Student: The target is a conserved domain protein from Streptococcus parauberis: MIKMRKLLISGAALTTSLGLMLISDTQTVVAEGQTPAVVAPGPVTGRQVIVTSNYRKDTTIMDIGIQLGADLQGGSQAKINLLDANKQVINTIDYTLASGQGKMTAWFDMKGYPAGQYSIQVTISDRKGNETVEADPFTYPLN

The starting antibody Fv, numbered sequentially along each chain, is VH: EVQLVESGGGLVQPGGSLRLSCAASGFTFSDYHMSWVRQAPGKGLEWVSLIFYFDFTIYADSVKGRFIISRDNSKNTLYLQMNSLRAEDTAVYYCARIGPPPSMDVWGQGTTVTVSS VL: DIQLTQSPSFLSASVGDRVTITCRASQGFNKLLAWYQQKPGKAPKLLIYGTDKLQSGVPSRFSGSGSGTEFKLTISSLQPEDFATYYCQQFGQNYPATFGQGTRLEIK

Structure prediction before any mutation:
């Protein structure tokens, strides 16, 4: 049985990609048993930020894919925060997306963190403002 | 035993297309990110594309818009559709499994693509 | 992009020598760095992952180290089967995942 957990996506309803899981139009989930969250649908438009993340079975690695809507591709700053159960930022990845860049990936190695709940927060910033998406918590280690 | 076996390489004219396949066995294919890496004759390794196990895809700038990575988990197969081929695409193409922590922990033997008029 | 530059590009050494190959990154990253060995006509083989972790089945004479922008692969006592080309690769916080240009290790 695959459990689905929600990931809130800033400013957009999500649509399913062909041949992939049907996901609710507001959220994407990291499930026990490693069900993927949202698979990006067709072209991502506007100021959407789609974050796809999964904590890989039998690993210490949290994998993150980020896709930007067209209006965020004029040059943006990405900040990817790892949050603990108290919503404290415990690790951060900063990355500058060049003009025309609409996708990036990131990884957090969870090795050395205590067992507990964590979440991923992504903020994309440009001249027009910020777009922030925060996922539902995931449990480390996955068992 | 864990294996990756590429196929579909060959000789093609500039502007042509080829589809490469990578058959996986000995592991749960649907749990792994997969990648294509190429090596031009006498040259080093060049990363081409990556697909997450949840189908998120990333391409090198040199192939973006021309190559399409995909996977079929029911067939344990990774694909690379290569369109609008150019002479500089001539290489041995390897498929690789991305293990945890990220590293290319299993490689196929490669398939050769030659783009020549 | 994180660019990786290996040094030296060529290394000539004798069986039994201690050899070190250096990989320099254009900026710091999360130490998700791997080392590969490739022999002519063969696919690359993973030696080291996560900077300093030895892949299963790789002899213990291989080791990795580094932090920040400088990483090293060391072979403590070179064996005849170690003559090959060596590549570093980063899986930092960003795309693309890049390789160093390679270091060819030859018998003296």
């Amino acid at each position: 049985m695959i459990k689905m957990r929600k990931l809130l996506i800033s400013g957009a309803a999500l649509t399913t990609s062909l041949g992939l899981m049907l996901i609710s139009d507001t959220q994407t989930v990291v499930a026990e048993g490693q069900t993927p969250a949202v698979v990006a649908p067709g072209p991502v438009t506007g100021r959407q930020v789609i974050v796809t993340s999964n904590y890989r079975k039998d690993t210490t690695i949290m994998d993150i894919g980020i896709q930007l809507g067209a209006d965020l591709q004029g040059g943006s700053q990405a900040k990817i925060n790892l949050l603990d159960a108290n919503k404290q930022v415990i690790n951060t990845i900063d990355y500058t997306l060049a003009s025309g860049q609409g996708k990036m990936t990131a990884w957090f190695d969870m090795k050395g963190y205590p067992a507990g709940q964590y979440s991923i927060q992504v903020t994309i910033s440009d001249r027009k403002g910020n777009e922030t998406v925060e996922a539902d918590p995931f449990t480390y280690p996955l068992n | 035993e864990v294996q990756l076996v590429e196929s579909g390489g060959g000789l093609v004219q500039p502007g042509g297309s080829l589809r490469l396949s990578c058959a996986a066995s000995g592991f749960t294919f649907s749990d792994y990110h997969m990648s294509w890496v190429r090596q031009a004759p006498g040259k080093g390794l060049e990363w081409v594309s990556l697909i997450f196990y949840f189908d998120f895809t990333i391409y090198a700038d040199s192939v973006k818009g021309r190559f399409i990575i995909s996977r079929d988990n029911s067939k344990n197969t990774l694909y690379l559709q290569m369109n609008s081929l150019r002479a500089e695409d001539t290489a041995v193409y390897y498929c690789a499994r991305i293990g945890p922590p990220p590293s290319m922990d299993v490689w196929g033997q490669g398939t050769t693509v030659t783009v020549s008029s | 992009d994180i660019q990786l530059t290996q040094s030296p590009s060529f290394l000539s050494a004798s069986v039994g020598d201690r050899v070190t190959i250096t990989c320099r990154a254009s900026q710091g990253f999360n130490k998700l760095l791997a080392w590969y060995q490739q022999k002519p006509g063969k696919a690359p083989k993973l030696l080291i992952y996560g900077t300093d972790k030895l892949q299963s089945g790789v002899p213990s004479r291989f080791s990795g180290s580094g932090s920040g922008t400088e990483f090293k692969l060391t072979i403590s006592s070179l064996q005849p089967e170690d003559f090959a080309t060596y590549y570093c690769q980063q899986f930092g916080q960003n795309y693309p995942a890049t390789f160093g240009q390679g270091t060819r290790l030859e018998i003296k």

Tutor: All the structures and binding effects here come from computation, not measurement.

Student: What does VH Phe56Gly/Pro101Asp with VL Gln93Arg do?

Tutor: Phe56 in CDR-H2 rests on target Gly65, Ile66, Lys103 and Thr105, Pro101 in CDR-H3 grazes target Ile61, and Gln93 in CDR-L3 meets target Ile93. Predicted binding is much weaker, with no reliable pose. Removing the ring may cost too much packing here, but the changes cannot be separated.

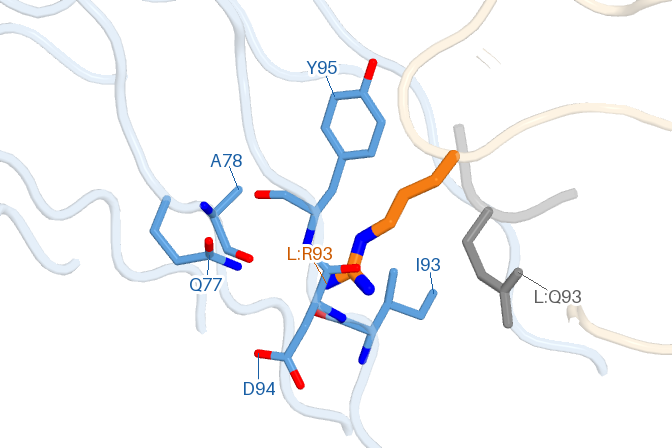
VL Gln93Arg is overlaid near target Ile93 and Tyr95, with old side chain gray, new orange and target blue. Throughout, dashed lines are the polar contacts of just the one model drawn; the text goes by what most predictions agree on, which may be fewer bonds.

Student: And VH Pro100Lys with VL Lys53Thr/Gln93Arg?

Tutor: Pro100 touches target Thr59, Gln93 touches target Ile93, and Lys53 in CDR-L2 has no lasting contact. Predicted binding is improved, making this the reference. The pose shifts, and the backbones of VL Phe91, Gly92 and Arg93 hydrogen-bond to target Trp107. Anchoring on that strand probably outweighs placing Lys100 beside the similarly positive target Arg56.

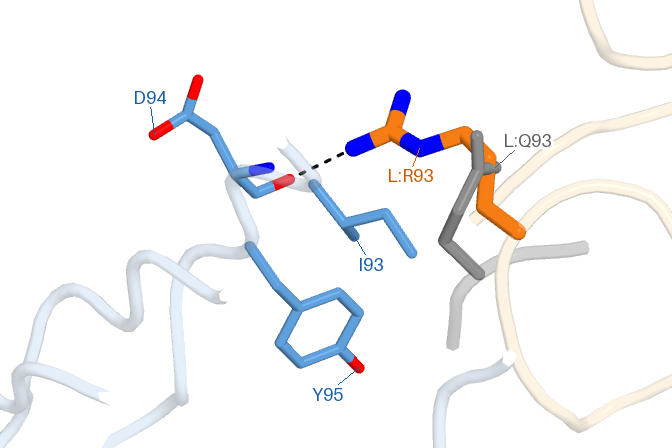
VL Gln93Arg is shown with target Ile93, Asp94 and Tyr95.

Student: What about VH Phe52Trp/Phe54Tyr/Ile58Leu, all in CDR-H2?

Tutor: On the target, Phe52 contacts Asp63 and Thr105, Phe54 contacts Thr52, Asn54 and Asp63, and Ile58 contacts Met104 and Thr105. The set is predicted to be harmful. Trp52 covers more surface, but VL Arg93 loses its backbone bond to target Trp107. Bulkier rings may push the antibody out of position.

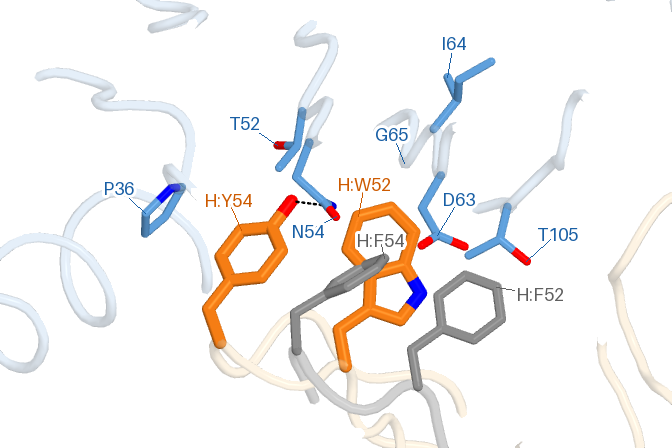
VH Phe52Trp/Phe54Tyr is shown with target Thr52, Asn54, Asp63 and Thr105.

Student: How does VH Pro101Asp with VL Asn94Thr/Pro96Lys fare?

Tutor: Asn94 lies against target Tyr95, while neither proline has a steady partner. Predicted binding is stronger, and this becomes the reference. Thr94 keeps that packing and adds a backbone hydrogen bond to target Thr105, while VH Lys100 leaves target Arg56. Lys96 makes no steady contact and Asp101 hardly any, so their effect may be through loop shape.

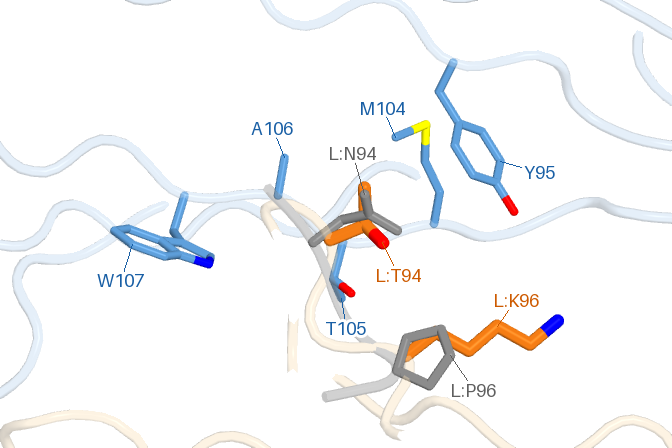
VL Asn94Thr/Pro96Lys is shown with target Tyr95, Thr105 and Trp107.

Student: What happens with VH Phe56Gly/Lys100Pro and VL Arg93Gln?

Tutor: Phe56 still covers the patch around target Gly65, and Lys100 now forms a salt bridge with target Asp58. Arg93 hydrogen-bonds to target Asn91 and the backbones of Thr92 and Trp107. Predicted binding is greatly reduced. The pose moves, and the salt bridge, the ring's packing and the bonds to target Asn91 and Thr92 disappear, probably too much to lose together.

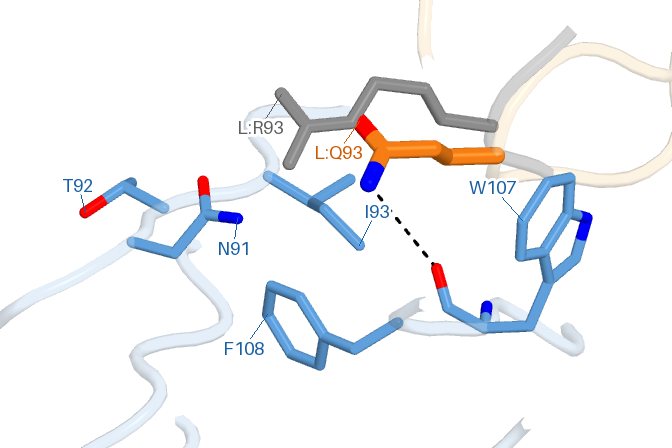
VL Arg93Gln is shown with target Asn91, Thr92, Ile93 and Trp107.

Student: And VH Ser103Gly with VL Arg93Gln/Tyr95Phe?

Tutor: Ser103 in CDR-H3 has no steady contact, and Arg93 has the bonds just described. Tyr95 hydrogen-bonds to target Arg56 and Asp63 and leans on Thr105 and Trp107. This is predicted to be very harmful, and no dependable pose emerges. Removing two polar groups from CDR-L3 at once may be responsible.

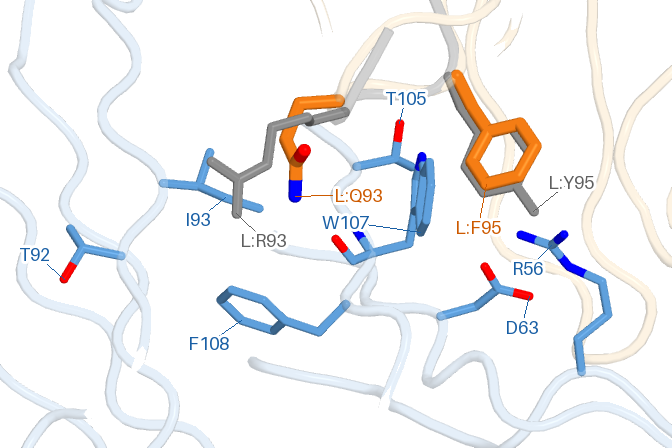
VL Arg93Gln/Tyr95Phe is overlaid near target Arg56, Asp63, Thr92 and Trp107.

Student: What of VH His33Tyr/Tyr53Arg/Pro102Thr?

Tutor: His33 in CDR-H1 hydrogen-bonds to target Asp63, Tyr53 lies along target Tyr55 and Lys57, and Pro102 touches target Arg56. Predicted binding is far weaker, and the placement is uncertain. Arginine may be repelled by target Arg56 and Lys57, or tyrosine may not fit at 33.

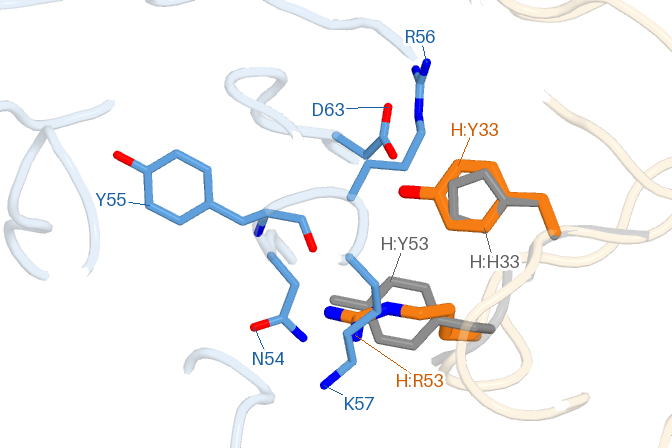
VH His33Tyr/Tyr53Arg is overlaid near target Tyr55, Arg56, Lys57 and Asp63.

Student: What does VH Phe52Ser/Phe56Gly with VL Gly92Ser give?

Tutor: Phe52 sits on target Asp63 and Thr105, Phe56 on the patch around target Gly65, and Gly92's backbone bonds to target Trp107. Predicted binding is greatly improved, so this is the new reference. Ser92 keeps the backbone bond, and Ser52 hydrogen-bonds to target Thr105. VH Tyr53 now bonds to target Asn54 and Asp63, and VH Phe54 spreads onto target Ile64 and Gly65. Removing both rings seems to let CDR-H2 settle differently, which could explain why Phe56Gly fares poorly in variants retaining Phe52.

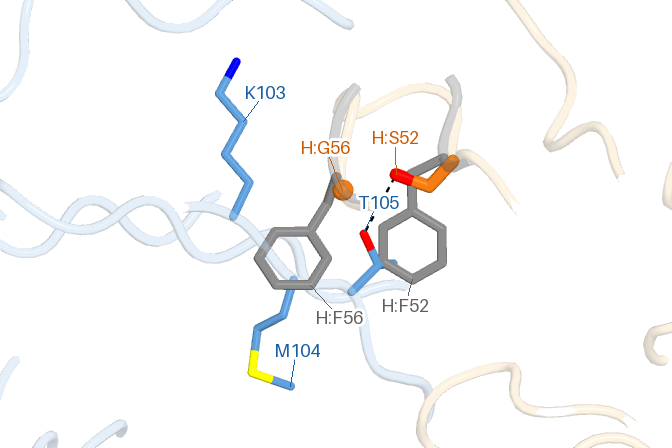
VH Phe52Ser/Phe56Gly is overlaid near target Lys103, Met104 and Thr105.

Student: And VH Ile58Val/Ile98Leu/Ser103Gly?

Tutor: Ile58 only brushes target Tyr95, Ile98 in CDR-H3 bonds through its backbone to target Arg56, and Ser103 has no steady partner. These changes are predicted to be harmless, and the reference stays. Val58 remains marginal and Leu98 loses the bond, suggesting that these positions contribute little.

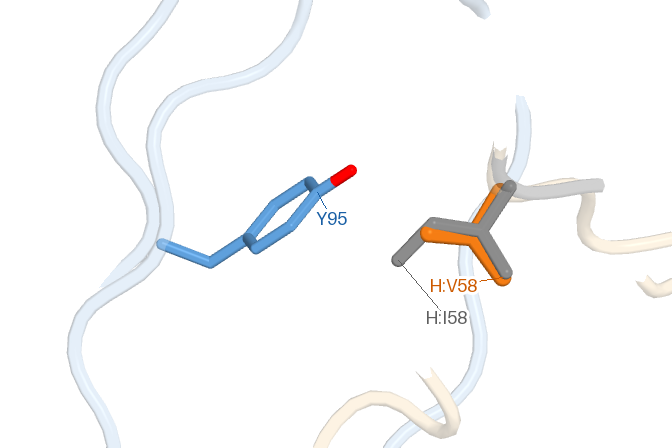
VH Ile58Val is shown with target Tyr95.

Student: How about VH Gly56Gln/Lys100Asn/Asp101Tyr?

Tutor: Gly56 skims target Lys103 to Thr105, Lys100 rests on target Thr59, and Asp101 grazes target Thr59 and Ile61. Predicted binding is reduced. Gln56 bonds to target Thr105, Asn100 bonds to target Arg56, and Tyr101 packs against target Thr59 and Ile61. However, VH Tyr53 loses its bonds to target Asn54 and Asp63, so the new contacts may displace better ones.

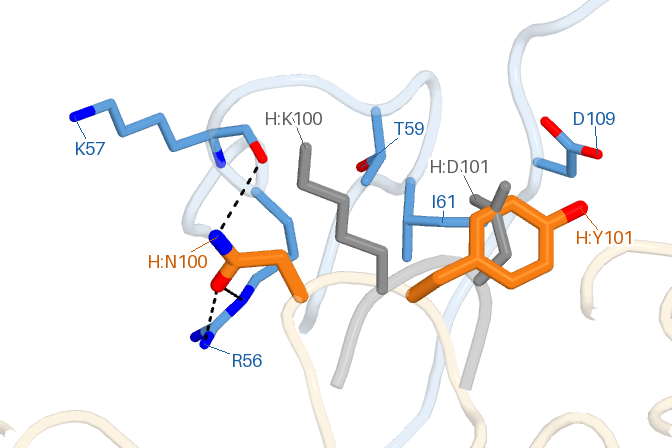
VH Lys100Asn/Asp101Tyr is overlaid near target Arg56, Lys57, Thr59 and Ile61.

Student: What follows from VH Pro102Leu with VL Asn30Ser/Arg93Gln?

Tutor: Pro102 touches target Ile61 and Trp107, Asn30 in CDR-L1 touches target Trp107, and Arg93 reaches target Asn91 and Thr92. Predicted binding is weaker. Leu102 keeps proline's partners, but Ser30 scarcely meets the tryptophan. Gln93 retains the backbone pairing yet loses the bonds to target Asn91 and Thr92, probably because it is shorter.

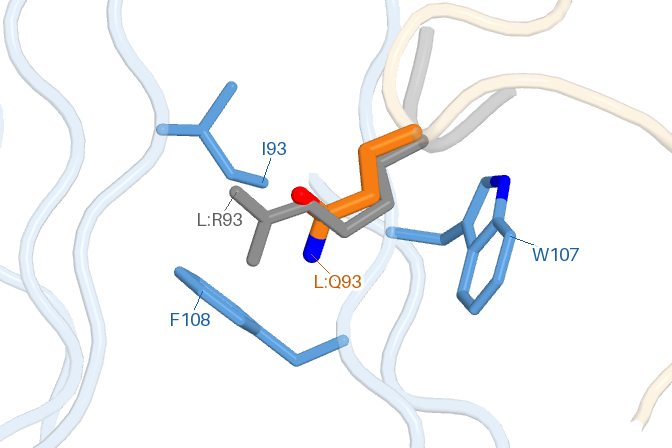
VL Arg93Gln is overlaid near target Ile93, Trp107 and Phe108.

Student: And VL Phe29Ile/Ser92Asp/Tyr95Phe?

Tutor: Phe29 in CDR-L1 has no steady contact, Ser92's backbone bonds to target Trp107, and Tyr95 bonds to target Asp63 while packing against target Thr105 and Trp107. The combination is predicted to be harmful. Asp92 loses contact, Phe95 moves to target Ile93, Tyr95 and Ala106, and VH Ser52 and Tyr53 lose their hydrogen bonds. A charge at 92 may unsettle the interface.

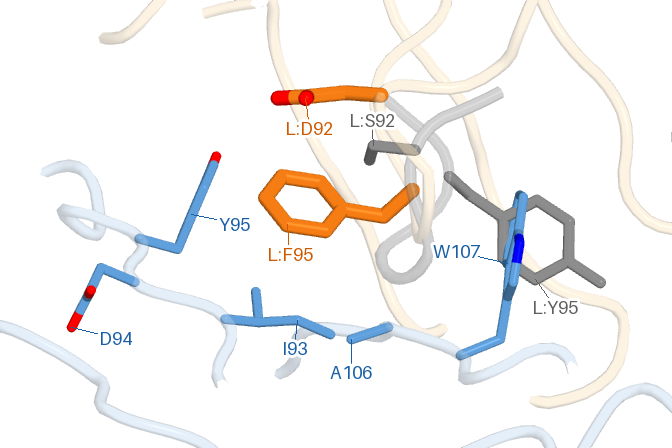
VL Ser92Asp/Tyr95Phe is overlaid near target Ile93, Tyr95, Ala106 and Trp107.

Student: What about VH Phe54Gly/Pro102Val with VL Ser92Lys?

Tutor: Phe54 covers target Thr52, Asp63, Ile64, Gly65 and Thr105, while Pro102 and Ser92 both meet target Trp107. Predicted binding is sharply reduced, with no trustworthy pose. Glycine cannot replace that broad packing, and a charge at 92 may again contribute.

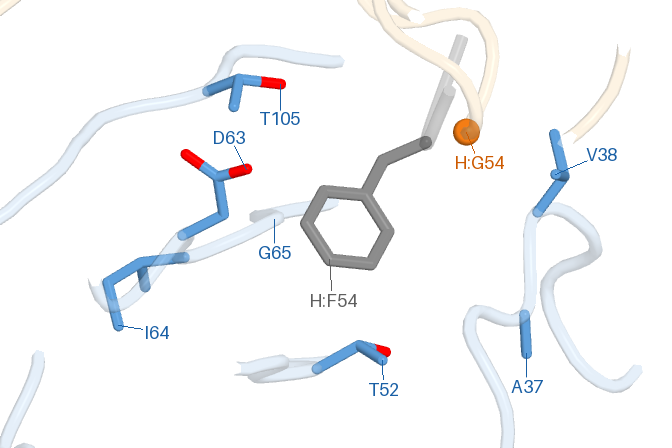
VH Phe54Gly is overlaid near target Thr52, Asp63, Ile64 and Gly65.

Student: How does VH Ile58Val/Pro102Leu with VL Arg93Gln do?

Tutor: Ile58 brushes target Tyr95, Pro102 contacts target Ile61 and Trp107, and Arg93 bonds to target Asn91 and Thr92. Predicted binding is weaker. Leu102 keeps its packing, but Gln93 again loses those bonds. Since Val58 is tolerated earlier, suspicion falls on the recurring pair, Pro102Leu and Arg93Gln.

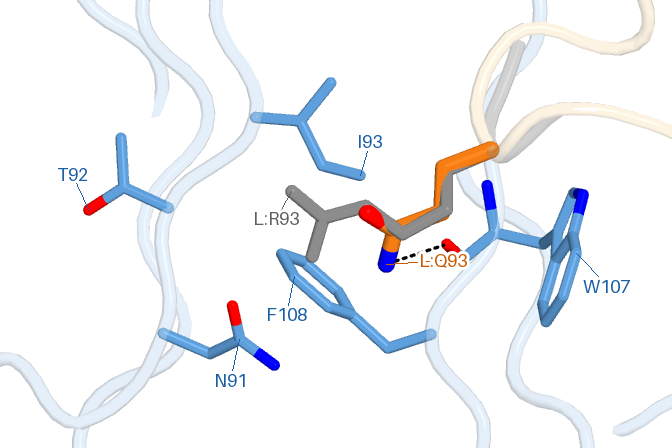
VL Arg93Gln is shown with target Asn91, Thr92, Ile93 and Trp107.

Student: And VH Phe54Leu with VL Leu32Arg/Tyr95Phe?

Tutor: Phe54 spans its patch around target Ile64, Leu32 in CDR-L1 touches target Trp107 and Asp109, and Tyr95 bonds to target Asp63. Predicted binding is essentially unchanged, so the reference stays. Leu54 covers less, and both Phe95 and VH His33 lack the bond to target Asp63. Arg32 gains a salt bridge with target Asp109, which may compensate. The hydroxyl of VL Tyr95 therefore looks dispensable here.

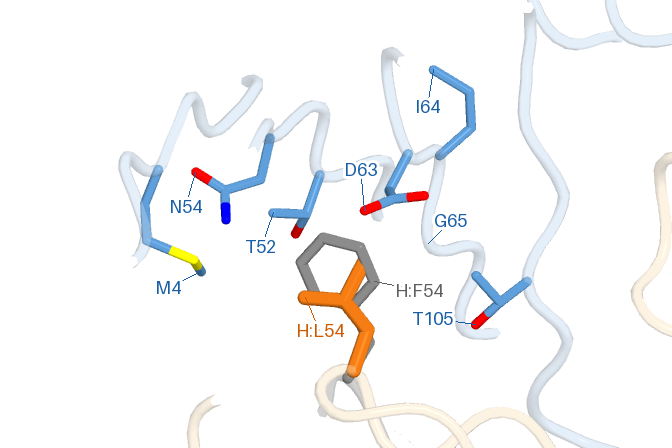
VH Phe54Leu is shown with target Thr52, Asp63, Ile64 and Gly65.

Student: What does VH His33Gln/Tyr53Asn/Lys100Gln do?

Tutor: His33 bonds to target Asp63, Tyr53 to target Asn54 and Asp63, and Lys100 touches target Thr59. The variant is predicted to be very harmful and has no well-defined pose. The amides may be unable to reproduce the rings' reach and packing around target Asp63.

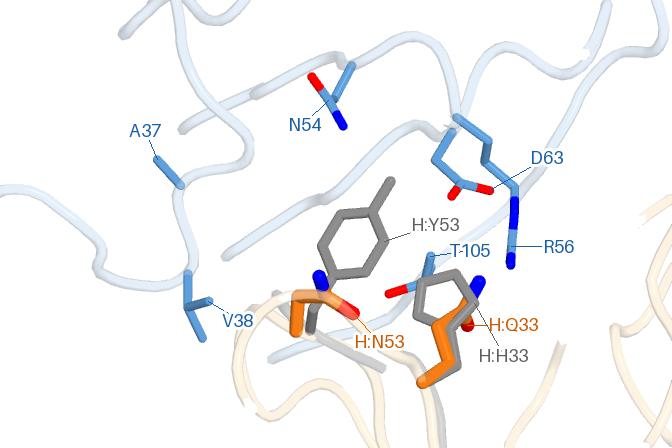
VH His33Gln/Tyr53Asn is overlaid near target Asn54, Arg56 and Asp63.

Student: Which design is best overall?

Tutor: It carries VH Phe52Ser/Phe56Gly/Pro100Lys/Pro101Asp and VL Lys53Thr/Gly92Ser/Gln93Arg/Asn94Thr/Pro96Lys. Its predicted binding is far stronger than the start's, with a confidently modelled interface. Its sequence is VH: EVQLVESGGGLVQPGGSLRLSCAASGFTFSDYHMSWVRQAPGKGLEWVSLISYFDGTIYADSVKGRFIISRDNSKNTLYLQMNSLRAEDTAVYYCARIGKDPSMDVWGQGTTVTVSS VL: DIQLTQSPSFLSASVGDRVTITCRASQGFNKLLAWYQQKPGKAPKLLIYGTDTLQSGVPSRFSGSGSGTEFKLTISSLQPEDFATYYCQQFSRTYKATFGQGTRLEIK

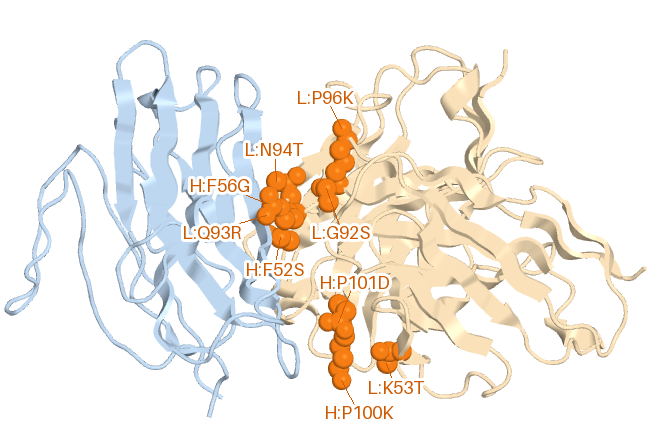
The whole complex shows the target in pale blue, the binder in pale orange and side chains differing from the start as orange spheres.

Student: So what does this target want from a binder?

Tutor: The predictions favor a CDR-L3 whose backbone bonds to target Trp107, with a small, uncharged VL residue 92 and Arg93 reaching target Asn91 and Thr92. An aromatic VL residue 95 and VH Pro102 pack around the same tryptophan. In VH, they favor His33 and Tyr53 facing target Asp63, a sizeable hydrophobic residue at 54, and Ser52, bonding to target Thr105, together with Gly56.

They argue against enlarging the CDR-H2 rings, stripping VH Phe54 to glycine, replacing VH His33 and Tyr53 together, charging VL position 92, or shortening VL Arg93 to glutamine. Since every variant combines changes, these preferences are inferences that depend on the neighboring residues.